The target was endonuclease NucS from Halocatena.

Target sequence: MTDQIRVYAGECTAEYDGPVDRTACGHVVALVKPDDTVLVHDRGGYSPAVWLTRATSVDIDHDGQPRITAVDGDQRLTVRFHHLDERGAYSVGIAGIPVGPSDTADRMGRYVRRRDSVVDVTTGDRYAIDRVATVLDRSCTCGLPLIRIDSTGVRCLDPRCGRSG

Starting binder sequence: QEFAEGILDYLDLILDLASSGNEQEFVEAVVRILRLLKKIMSEEHFRQFVQEVLRHLSPGHFVEVIIEYDDPDGFRIDIRRR

The predicted pose of the binder on its target:
């Protein structure tokens, strides 16, 4: 995962296949966010014409004109450029509150709390957590911060980790 | 997928860009993205887009972003702490 928003503008065919199929053709602006959200605007309105939020995978093929393929279960969004007029990549921070251990330089501001997730800004890894969970200033033996969901025990930020502090 | 969710993704984009720690890069990125959108949208749709994004930025955020049109190709963005 990169810390960039990628932007593509040009003549394109975009197809969303899902519960309701949608298409966009013509001159568009497509954006790919670090959380694998893909947005495609055309001239038809002020909202994106097609989009897929937080896809499980996004592949961008740069051989020739860019081709973006985003997949999330049975949903697929394909964006094919016929002419690319402009391309950009812009650095982003990750909006949210710094959390986790702050007593070492390597961990200062490394993790950021959002409403229902924690992001490791160094790797781009994202961890879903309950909105009521508290991120502690202690680490699991695996290196990730520990969290407390309620008055019960403490666990690793990564639910797949069997370790604890 | 709802139109409201698409606009919220642009709110997240603006907040992520604002969090880069470099105000000049943030302004340049936002201005360039807005110019690309302005090229494809009608003037009315572009105003509506900007209004909806700014509307969602105001409630519950500690930062105010003001976008003013400079005629004909420019924007001015002002970031203020609330």
């Amino acid at each position: 995962m990169t810390d960039q928003i990628r932007v593509y503008a040009g003549e394109c065919t975009a197809e969303y296949d899902g519960p309701v199929d949608r298409t966009a053709c013509g001159h568009v602006v497509a954006l790919v966010k670090p959380d694998d959200t893909v947005l495609v605007h055309d001239r038809g309105g002020y909202s994106p014409a097609v989009w897929l939020t937080r896809a499980t995978s996004v592949d961008i093929d740069h051989d020739g004109q860019p081709r973006i393929t985003a997949v999330d279960g049975d949903q697929r969004l394909t964006v094919r450029f016929h002419h690319l007029d402009e391309r950009g990549a812009y650095s982003v921070g990750i909006a949210g509150i710094p959390v986790g251990p702050s007593d070492t330089a390597d961990r200062m501001g490394r993790y950021v709390r959002r409403r229902d997730s924690v992001v490791d800004v160094t790797t781009g890894d994202r961890y879903a957590i309950d909105r009521v969970a508290t991120v502690l200033d202690r680490s699991c033996t695996c290196g990730l911060p520990l969290i407390r969901i309620d008055s019960t025990g403490v666990r690793c930020l990564d639910p797949r980790c069997g370790r604890s502090g | 997928q709802e139109f409201a969710e698409g606009i919220l993704d642009y709110l997240d984009l603006i907040l992520d860009l604002a969090s880069s720690g470099n105000e000049q890069e943030f302004v340049e990125a936002v201005v360039r993205i807005l110019r690309l959108l302005k090229k494809i949208m009608s003037e009315e749709h572009f105003r509506q887009f900007v209004q909806e994004v700014l509307r969602h930025l105001s409630p519950g955020h500690f930062v105010e972003v003001i976008i003013e049109y400079d005629d004909p190709d420019g924007f001015r963005i002002d970031i203020r702490r609330r």

All structures and binding outcomes described here were computed, and none was tested by experiment.

## Step 1

Met41→Phe/Phe49→Trp enlarged two binder residues, in a loop and in helix 3, that both lay against target His41 and Tyr46. The variant was a far poorer predicted binder, and the starting design remained the current lead. No reliable pose emerged. The shared site may have lacked room for larger rings, but the substitutions could not be judged separately.

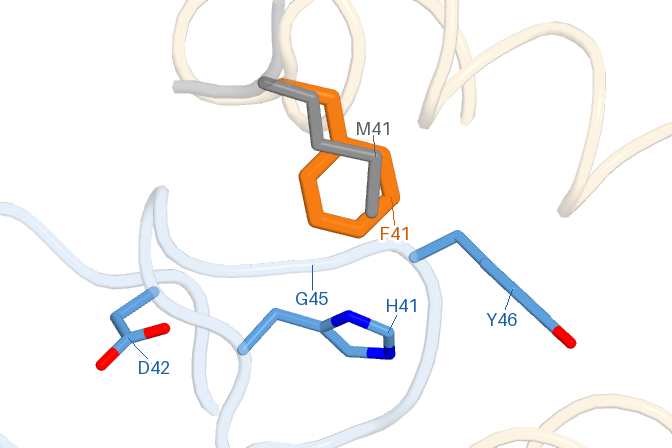
Binder Met41→Phe is laid onto the earlier pose, with the old side chain in gray, the new in orange, and target His41, Asp42, Gly45 and Tyr46 in blue. Only one of the repeated predictions is pictured each time, with dashes for its possible hydrogen bonds; only those that persist from model to model count as bonds in the text.

## Step 2

Phe3→Arg/Arg32→His changed a helix 1 residue touching target Ser47 and a helix 2 residue that formed a salt bridge with target Glu86 and a hydrogen bond with Tyr90. The pair was predicted to improve binding and was carried forward. Binder Arg3 still touched Ser47, His32 hydrogen-bonded to both of Arg32's partners, and binder Glu25 newly met target Tyr90 and Ser91. The compact histidine may have helped helix 2 settle, although its contribution was not isolated.

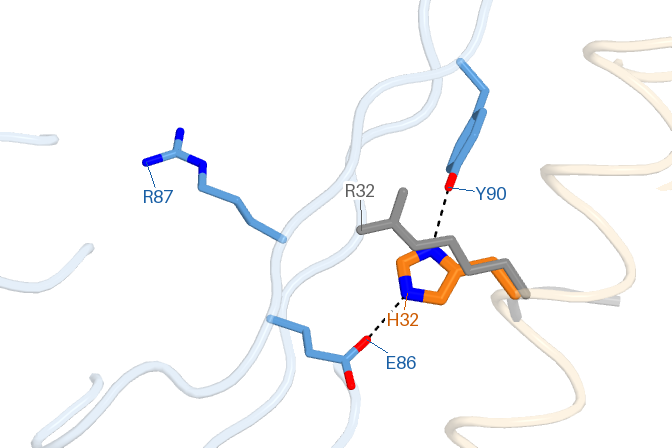
Binder Arg32→His is shown with target Glu86, Arg87 and Tyr90.

## Step 3

The next substitutions were Asp9→Glu/His45→Asp/Gln48→Arg. In helix 1, Asp9 had paired with target Lys33 and touched Leu39; both helix 3 residues had rested on target Tyr46. Computed to be favorable, this variant became the current lead. Glu9 added a salt bridge to target Arg54 and packing against Thr37 and Thr53, despite approaching the like-charged Asp35. Binder Asp45 preserved the histidine's contacts, and Arg48 hydrogen-bonded to target Tyr46. Longer reach at positions 9 and 48 plausibly contributed.

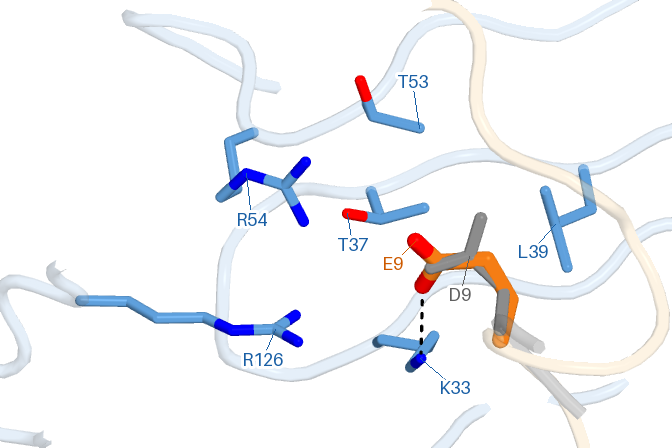
Binder Asp9→Glu is shown with target Lys33, Thr37, Leu39, Thr53 and Arg54.

## Step 4

Leu13→Ala/Asp16→Trp/Leu17→Asn altered helix 1, where the leucines together covered target Ile5, Lys33 and Val92, and Asp16 engaged target Val92, Gly93 and Arg114. The set was expected to hurt binding and was dropped. The binder shifted, Ala13 retained only target Lys33, and Trp16 and Asn17 made merely glancing contacts. Lost hydrophobic packing and the lost salt bridge to Arg114 were both plausible causes.

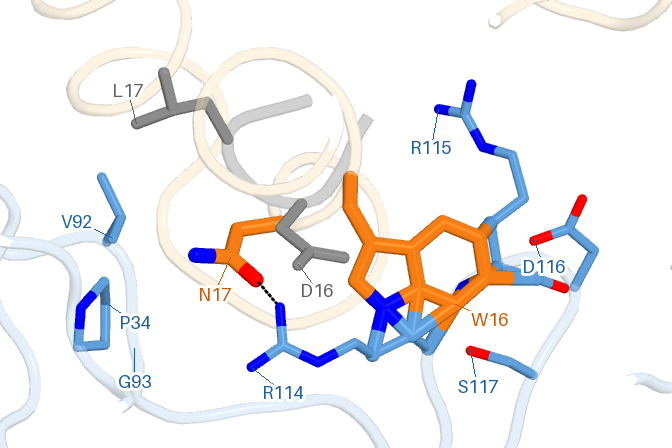
Binder Asp16→Trp/Leu17→Asn is shown near target Pro34, Val92, Gly93 and Arg114, with the old binder laid onto the new pose.

## Step 5

Gly6→Ala/Gly60→Tyr added side chains at a helix 1 position that grazed target Pro48 and a loop position with no stable target contact. The result was a better predicted binder and became the current lead. Ala6 packed against target Pro48, and Tyr60 against target Val119 and Val121. Binder His61 and Phe62 formed backbone hydrogen bonds with Val121, while binder Asp16 switched its salt bridge from target Arg114 to Arg126. The loop apparently supplied an additional anchor, though alanine may also have stabilized the helix.

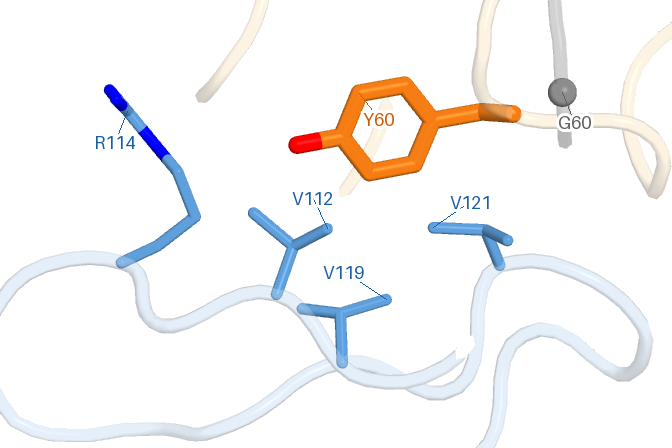
Binder Gly60→Tyr is shown with target Val112, Arg114, Val119 and Val121.

## Step 6

Glu2→Ser/Glu25→Gln neutralized a loop residue that brushed target Trp51 and a helix 2 residue contacting target Tyr90 and Ser91. Predicted binding was essentially unchanged, and the current lead was retained. Gln25 kept both the packing and the hydrogen bond to the Ser91 backbone, suggesting that neither required a charge.

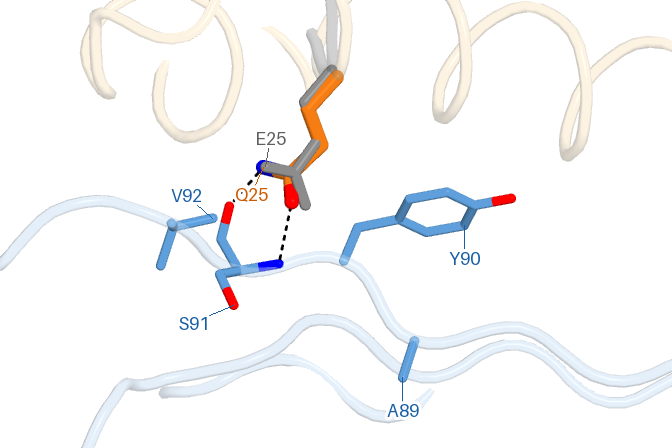
Binder Glu25→Gln is shown with target Ala89, Tyr90, Ser91 and Val92.

## Step 7

Arg3→Phe/Leu36→Met/Phe62→Leu affected three sites. Arg3 had touched target Ser47; Leu36, in helix 2, target Ala9, Val29 and Glu86; and Phe62 target Val121, Thr123 and Gly124. The combination was predicted to impair binding and was discarded. Phe3 moved to target Tyr46 and Met36 added target Val7, but Leu62 gave up the backbone bond to Val121 and met target Ile97 instead. Binder Tyr60 also lost target Val119, so loosening of the loop was a likely contributor.

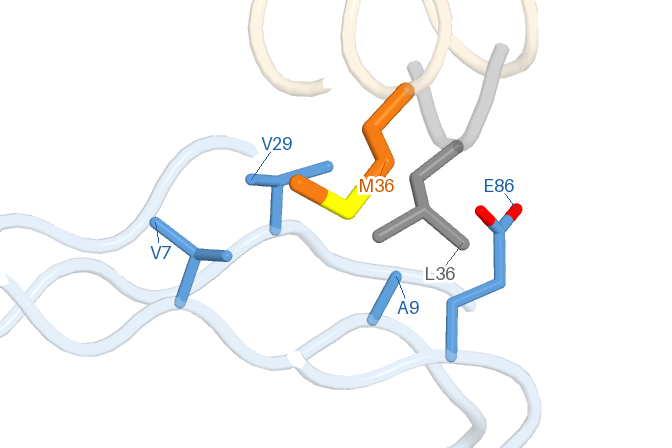
Binder Leu36→Met is shown with target Val7, Ala9, Val29 and Glu86.

## Step 8

Glu25→Gln/Leu36→Ala paired the amide beside target Tyr90 and Ser91 with truncation of the leucine over target Ala9, Val29 and Glu86. The change was computed to be roughly neutral and was not kept. Gln25 maintained its contacts, whereas Ala36 reached only Val29. The leucine's extra packing appeared dispensable, although a new hydrogen bond from binder Arg81 to target Thr123 may have compensated.

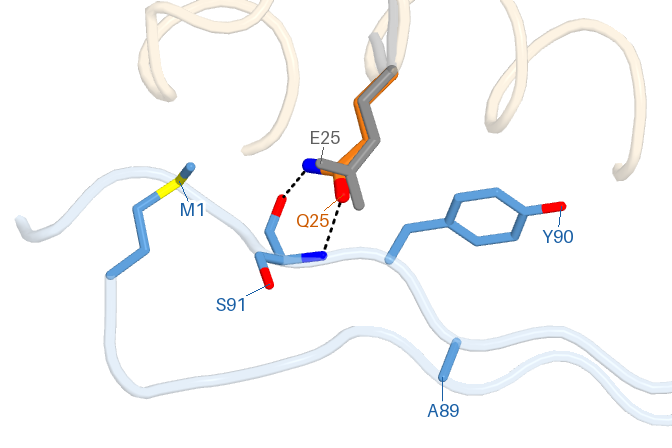
Binder Glu25→Gln is shown with target Met1, Ala89, Tyr90 and Ser91.

## Step 9

Glu9→Arg/Tyr10→Asp/Leu15→Tyr lay entirely in helix 1. Glu9 had paired with target Lys33 and Arg54, Tyr10 had covered target Leu31, Leu39 and His41, and Leu15 had skimmed target Arg126. Computed to be strongly unfavorable, the set was rejected. In a shifted pose, Arg9 lost both salt bridges and sat near target Arg54 and Arg115, Asp10 no longer reached Leu31, and Tyr15 leaned on Arg115. Charge repulsion and a carboxylate on a largely nonpolar patch could each have been costly.

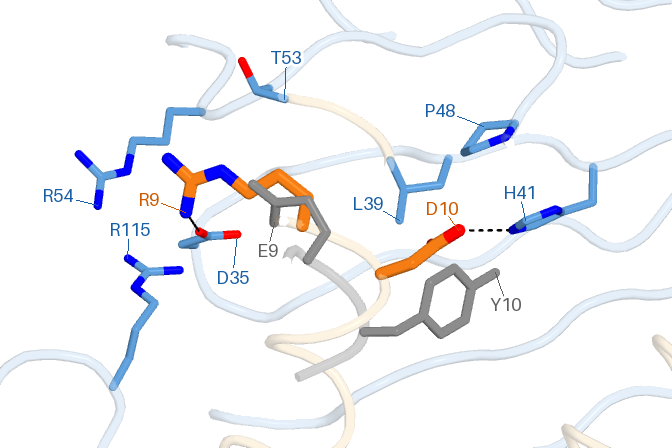
Binder Glu9→Arg/Tyr10→Asp is shown near target Leu39, His41, Arg54 and Arg115, with the old binder laid onto the new pose.

## Step 10

Glu2→Arg/Leu13→Asn replaced a marginal contact with target Trp51 and the leucine lying on target Ile5 and Lys33. This was expected to hurt binding severely, so the current lead stood. The binder could not be placed with confidence. Because position 2 had tolerated serine, a polar amide at the hydrophobic position 13 seemed the likelier cause, though an effect of the arginine was not excluded.

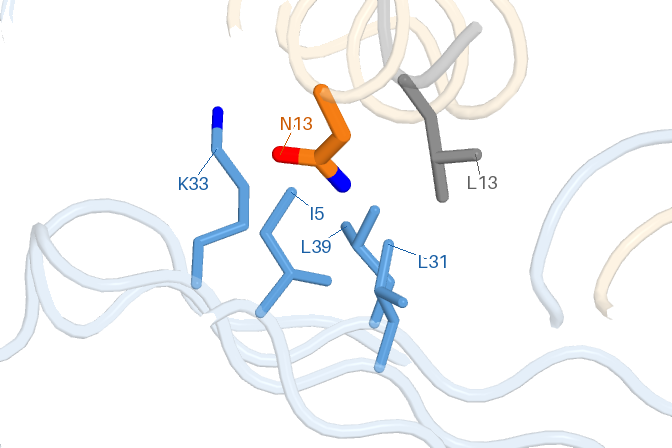
Binder Leu13→Asn is shown with target Ile5, Leu31, Lys33 and Leu39.

## Step 11

Tyr10→Ser/Arg48→Gln removed the ring over target Leu31, Leu39 and His41 and reverted the residue hydrogen-bonded to target Tyr46. The variant was a comparable predicted binder and was not adopted. Ser10 lost the ring's packing but preserved its hydrogen bond to His41, and Gln48 still lay against Tyr46. Binder Gln1 gained contacts along target Trp51 to Thr53, which may have offset the losses.

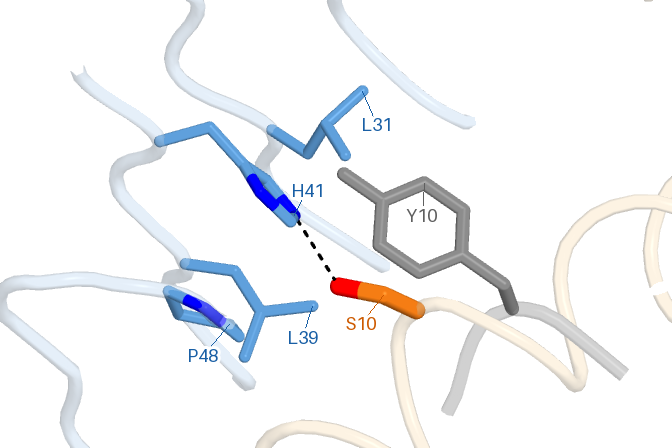
Binder Tyr10→Ser is shown with target Leu31, Leu39, His41 and Pro48.

## Step 12

Leu8→Met/Phe49→Tyr changed a helix 1 residue that scarcely reached target Arg114 and the helix 3 ring resting on target Tyr46. The pair was predicted to impair binding and was set aside. Met8 had no persistent target contact, and Tyr49 only grazed Tyr46. Together with step 1, this suggested a close fit around phenylalanine, although neither step changed it alone.

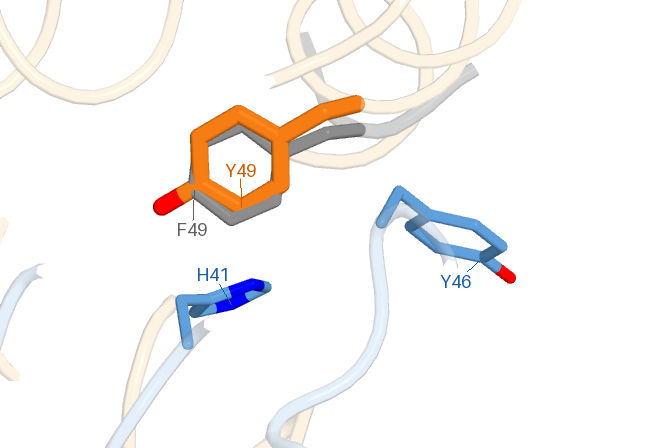
Binder Phe49→Tyr is shown with target His41 and Tyr46.

## Step 13

Glu2→Ala/Asp45→Asn removed one charge at the edge of target Trp51 and another against target Gly45 and Tyr46. Little effect on binding was predicted, and the current lead was kept. Both new residues reproduced the old contacts, implying that neither carboxylate was important to the interface.

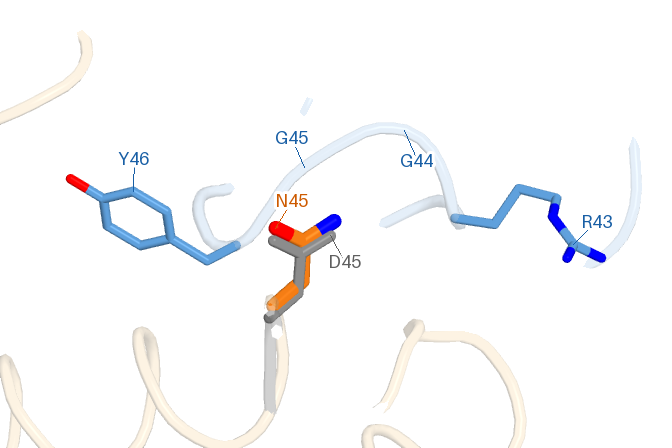
Binder Asp45→Asn is shown with target Arg43, Gly44, Gly45 and Tyr46.

## Step 14

Leu8→Glu/Glu9→Tyr moved an acidic group along helix 1, from the site pairing with target Lys33 and Arg54 to one lightly touching target Arg114. This gave a poorer predicted binder, which was not retained. Glu8 formed a salt bridge with Arg114, while Tyr9 kept the backbone hydrogen bond to Lys33 but neither ion pair. Binder Asp12 also lost its bridge to target Arg115. The new pairing apparently could not replace those forfeited.

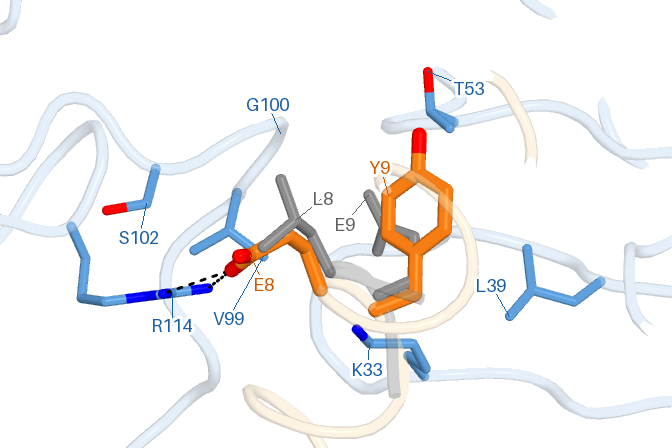
Binder Leu8→Glu/Glu9→Tyr is shown with target Lys33, Leu39, Thr53 and Arg114.

## Step 15

Tyr10→Ser/Leu17→Ser shortened the residue over target Leu31, Leu39 and His41 and the one against target Ile5, Tyr90 and Val92. The pair was computed to be highly unfavorable and was dropped. Ser10 again bonded to His41, but Ser17 made no lasting contact, the pose shifted, and binder Asp16 lost target Val92, Gly93 and Arg126. Since Ser10 had been tolerated in step 11, the loss of Leu17 as a hydrophobic anchor was the probable cause.

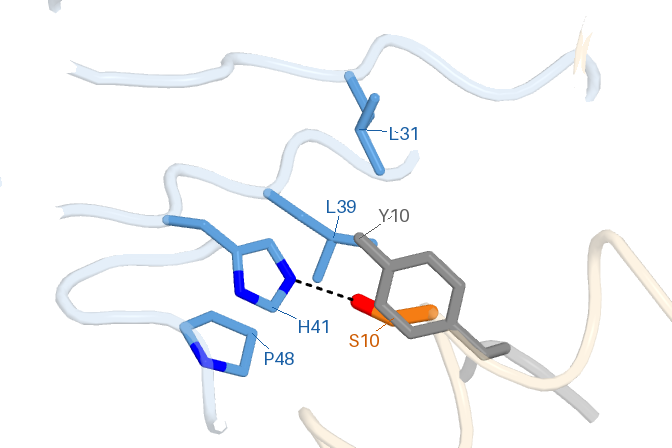
Binder Tyr10→Ser is shown near target Leu31, Leu39, His41 and Pro48, with the old binder laid onto the new pose.

## Step 16

Asp12→Trp/Leu37→Tyr replaced a helix 1 aspartate bridging target Arg114 and Arg115 and a helix 2 leucine contacting target Val29 and His41. The substitutions were predicted to impair binding greatly and were not carried forward. The binder moved, with Trp12 lying against target Arg113 and Arg115, and Tyr37 adding target Leu31 and a hydrogen bond to His41. Salt bridges were lost at binder positions 9, 12 and 16, which probably outweighed the added packing.

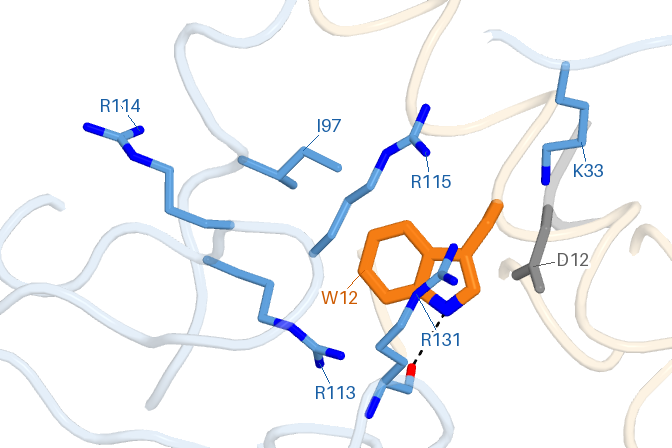
Binder Asp12→Trp is shown with target Lys33, Arg113, Arg114 and Arg115.

## Step 17

Leu36→Val/Arg81→His trimmed the side chain on target Ala9, Val29 and Glu86 and changed a strand 2 residue in slight contact with target Thr123. It was expected neither to help nor to hurt appreciably, leaving the current lead in place. Val36 kept the leucine's partners, and His81 had no stable contact. As in step 8, position 36 appeared to accept a smaller nonpolar residue.

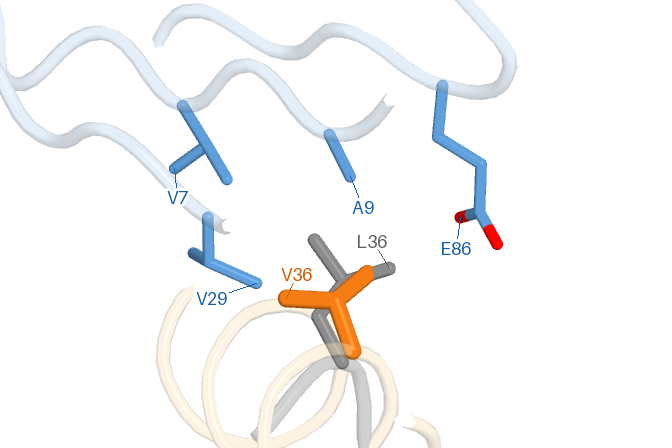
Binder Leu36→Val is shown with target Val7, Ala9, Val29 and Glu86.

## Step 18

Leu13→Tyr/His61→Phe altered the leucine on target Ile5 and Lys33 and a loop residue whose backbone bonded to target Val121. A much poorer predicted binder resulted, and it was rejected. Tyr13 exchanged Lys33 for target Leu31, Phe61 disengaged, and binder Tyr10 and Asp16 lost their hydrogen bonds to target His41 and Gly93, respectively. Crowding beneath helix 1, disruption of the loop, or both may have been responsible.

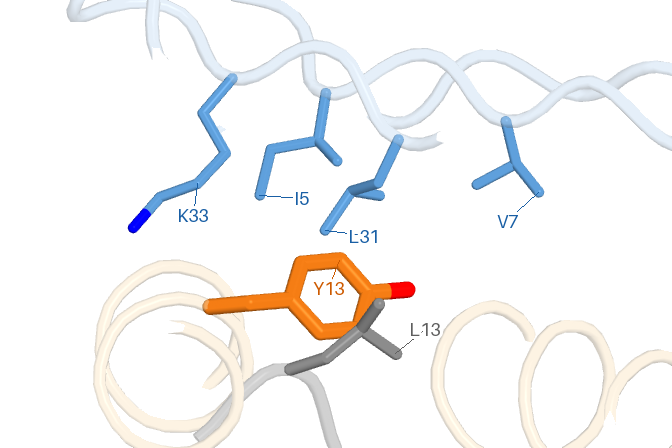
Binder Leu13→Tyr is shown with target Ile5, Val7, Leu31 and Lys33.

## Final design

The best design was the one reached in step 5, carrying Phe3→Arg/Gly6→Ala/Asp9→Glu/Arg32→His/His45→Asp/Gln48→Arg/Gly60→Tyr. It was a far better predicted binder than the starting design, and its interface was modelled with confidence.

Final binder sequence: QERAEAILEYLDLILDLASSGNEQEFVEAVVHILRLLKKIMSEEDFRRFVQEVLRHLSPYHFVEVIIEYDDPDGFRIDIRRR

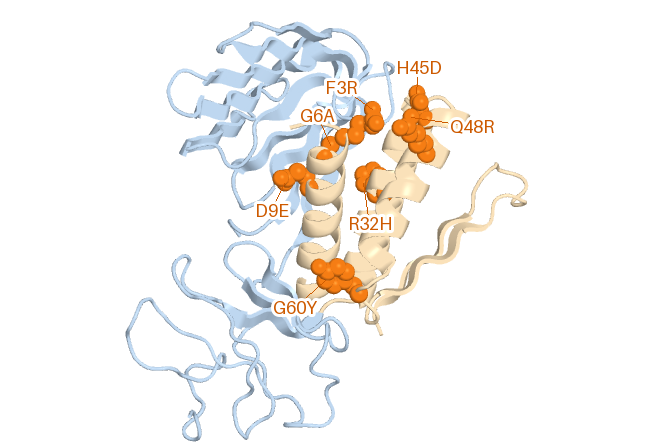
The final complex is shown with the target in pale blue, the binder in pale orange, and side chains that differ from the start as orange spheres.

## What the predictions favored

Along binder helix 1, the predictions favored medium-sized aliphatic residues bordered by acidic ones. Leu13 and Leu17 covered the target surface around Ile5 and Val92, and every variant replacing either fared worse, though always alongside other substitutions. Binder Glu9, Asp12 and Asp16 complemented target Lys33, Arg54, Arg114, Arg115 and Arg126. At binder position 10, either tyrosine or serine could provide a neutral hydrogen-bonding partner for target His41.

Elsewhere, the favored design placed nonpolar Ile33, Leu37 and Ile40 on the target strands around Val29 and Leu31, with binder His32 bonding to target Glu86 and Tyr90. Binder Met41, Arg48 and Phe49 surrounded target Tyr46. The binder loop from Tyr60 to Phe62 added aromatic packing and backbone hydrogen bonds at target Val121.

Binder positions 2, 25 and 45 tolerated loss of charge, and position 36 a smaller side chain, without predicted gain. The predictions disfavored variants that removed or reversed the interface charges of helix 1, put small, polar or aromatic residues in place of its anchoring leucines, enlarged positions 37, 41 or 49, or pulled the loop away from target Val121.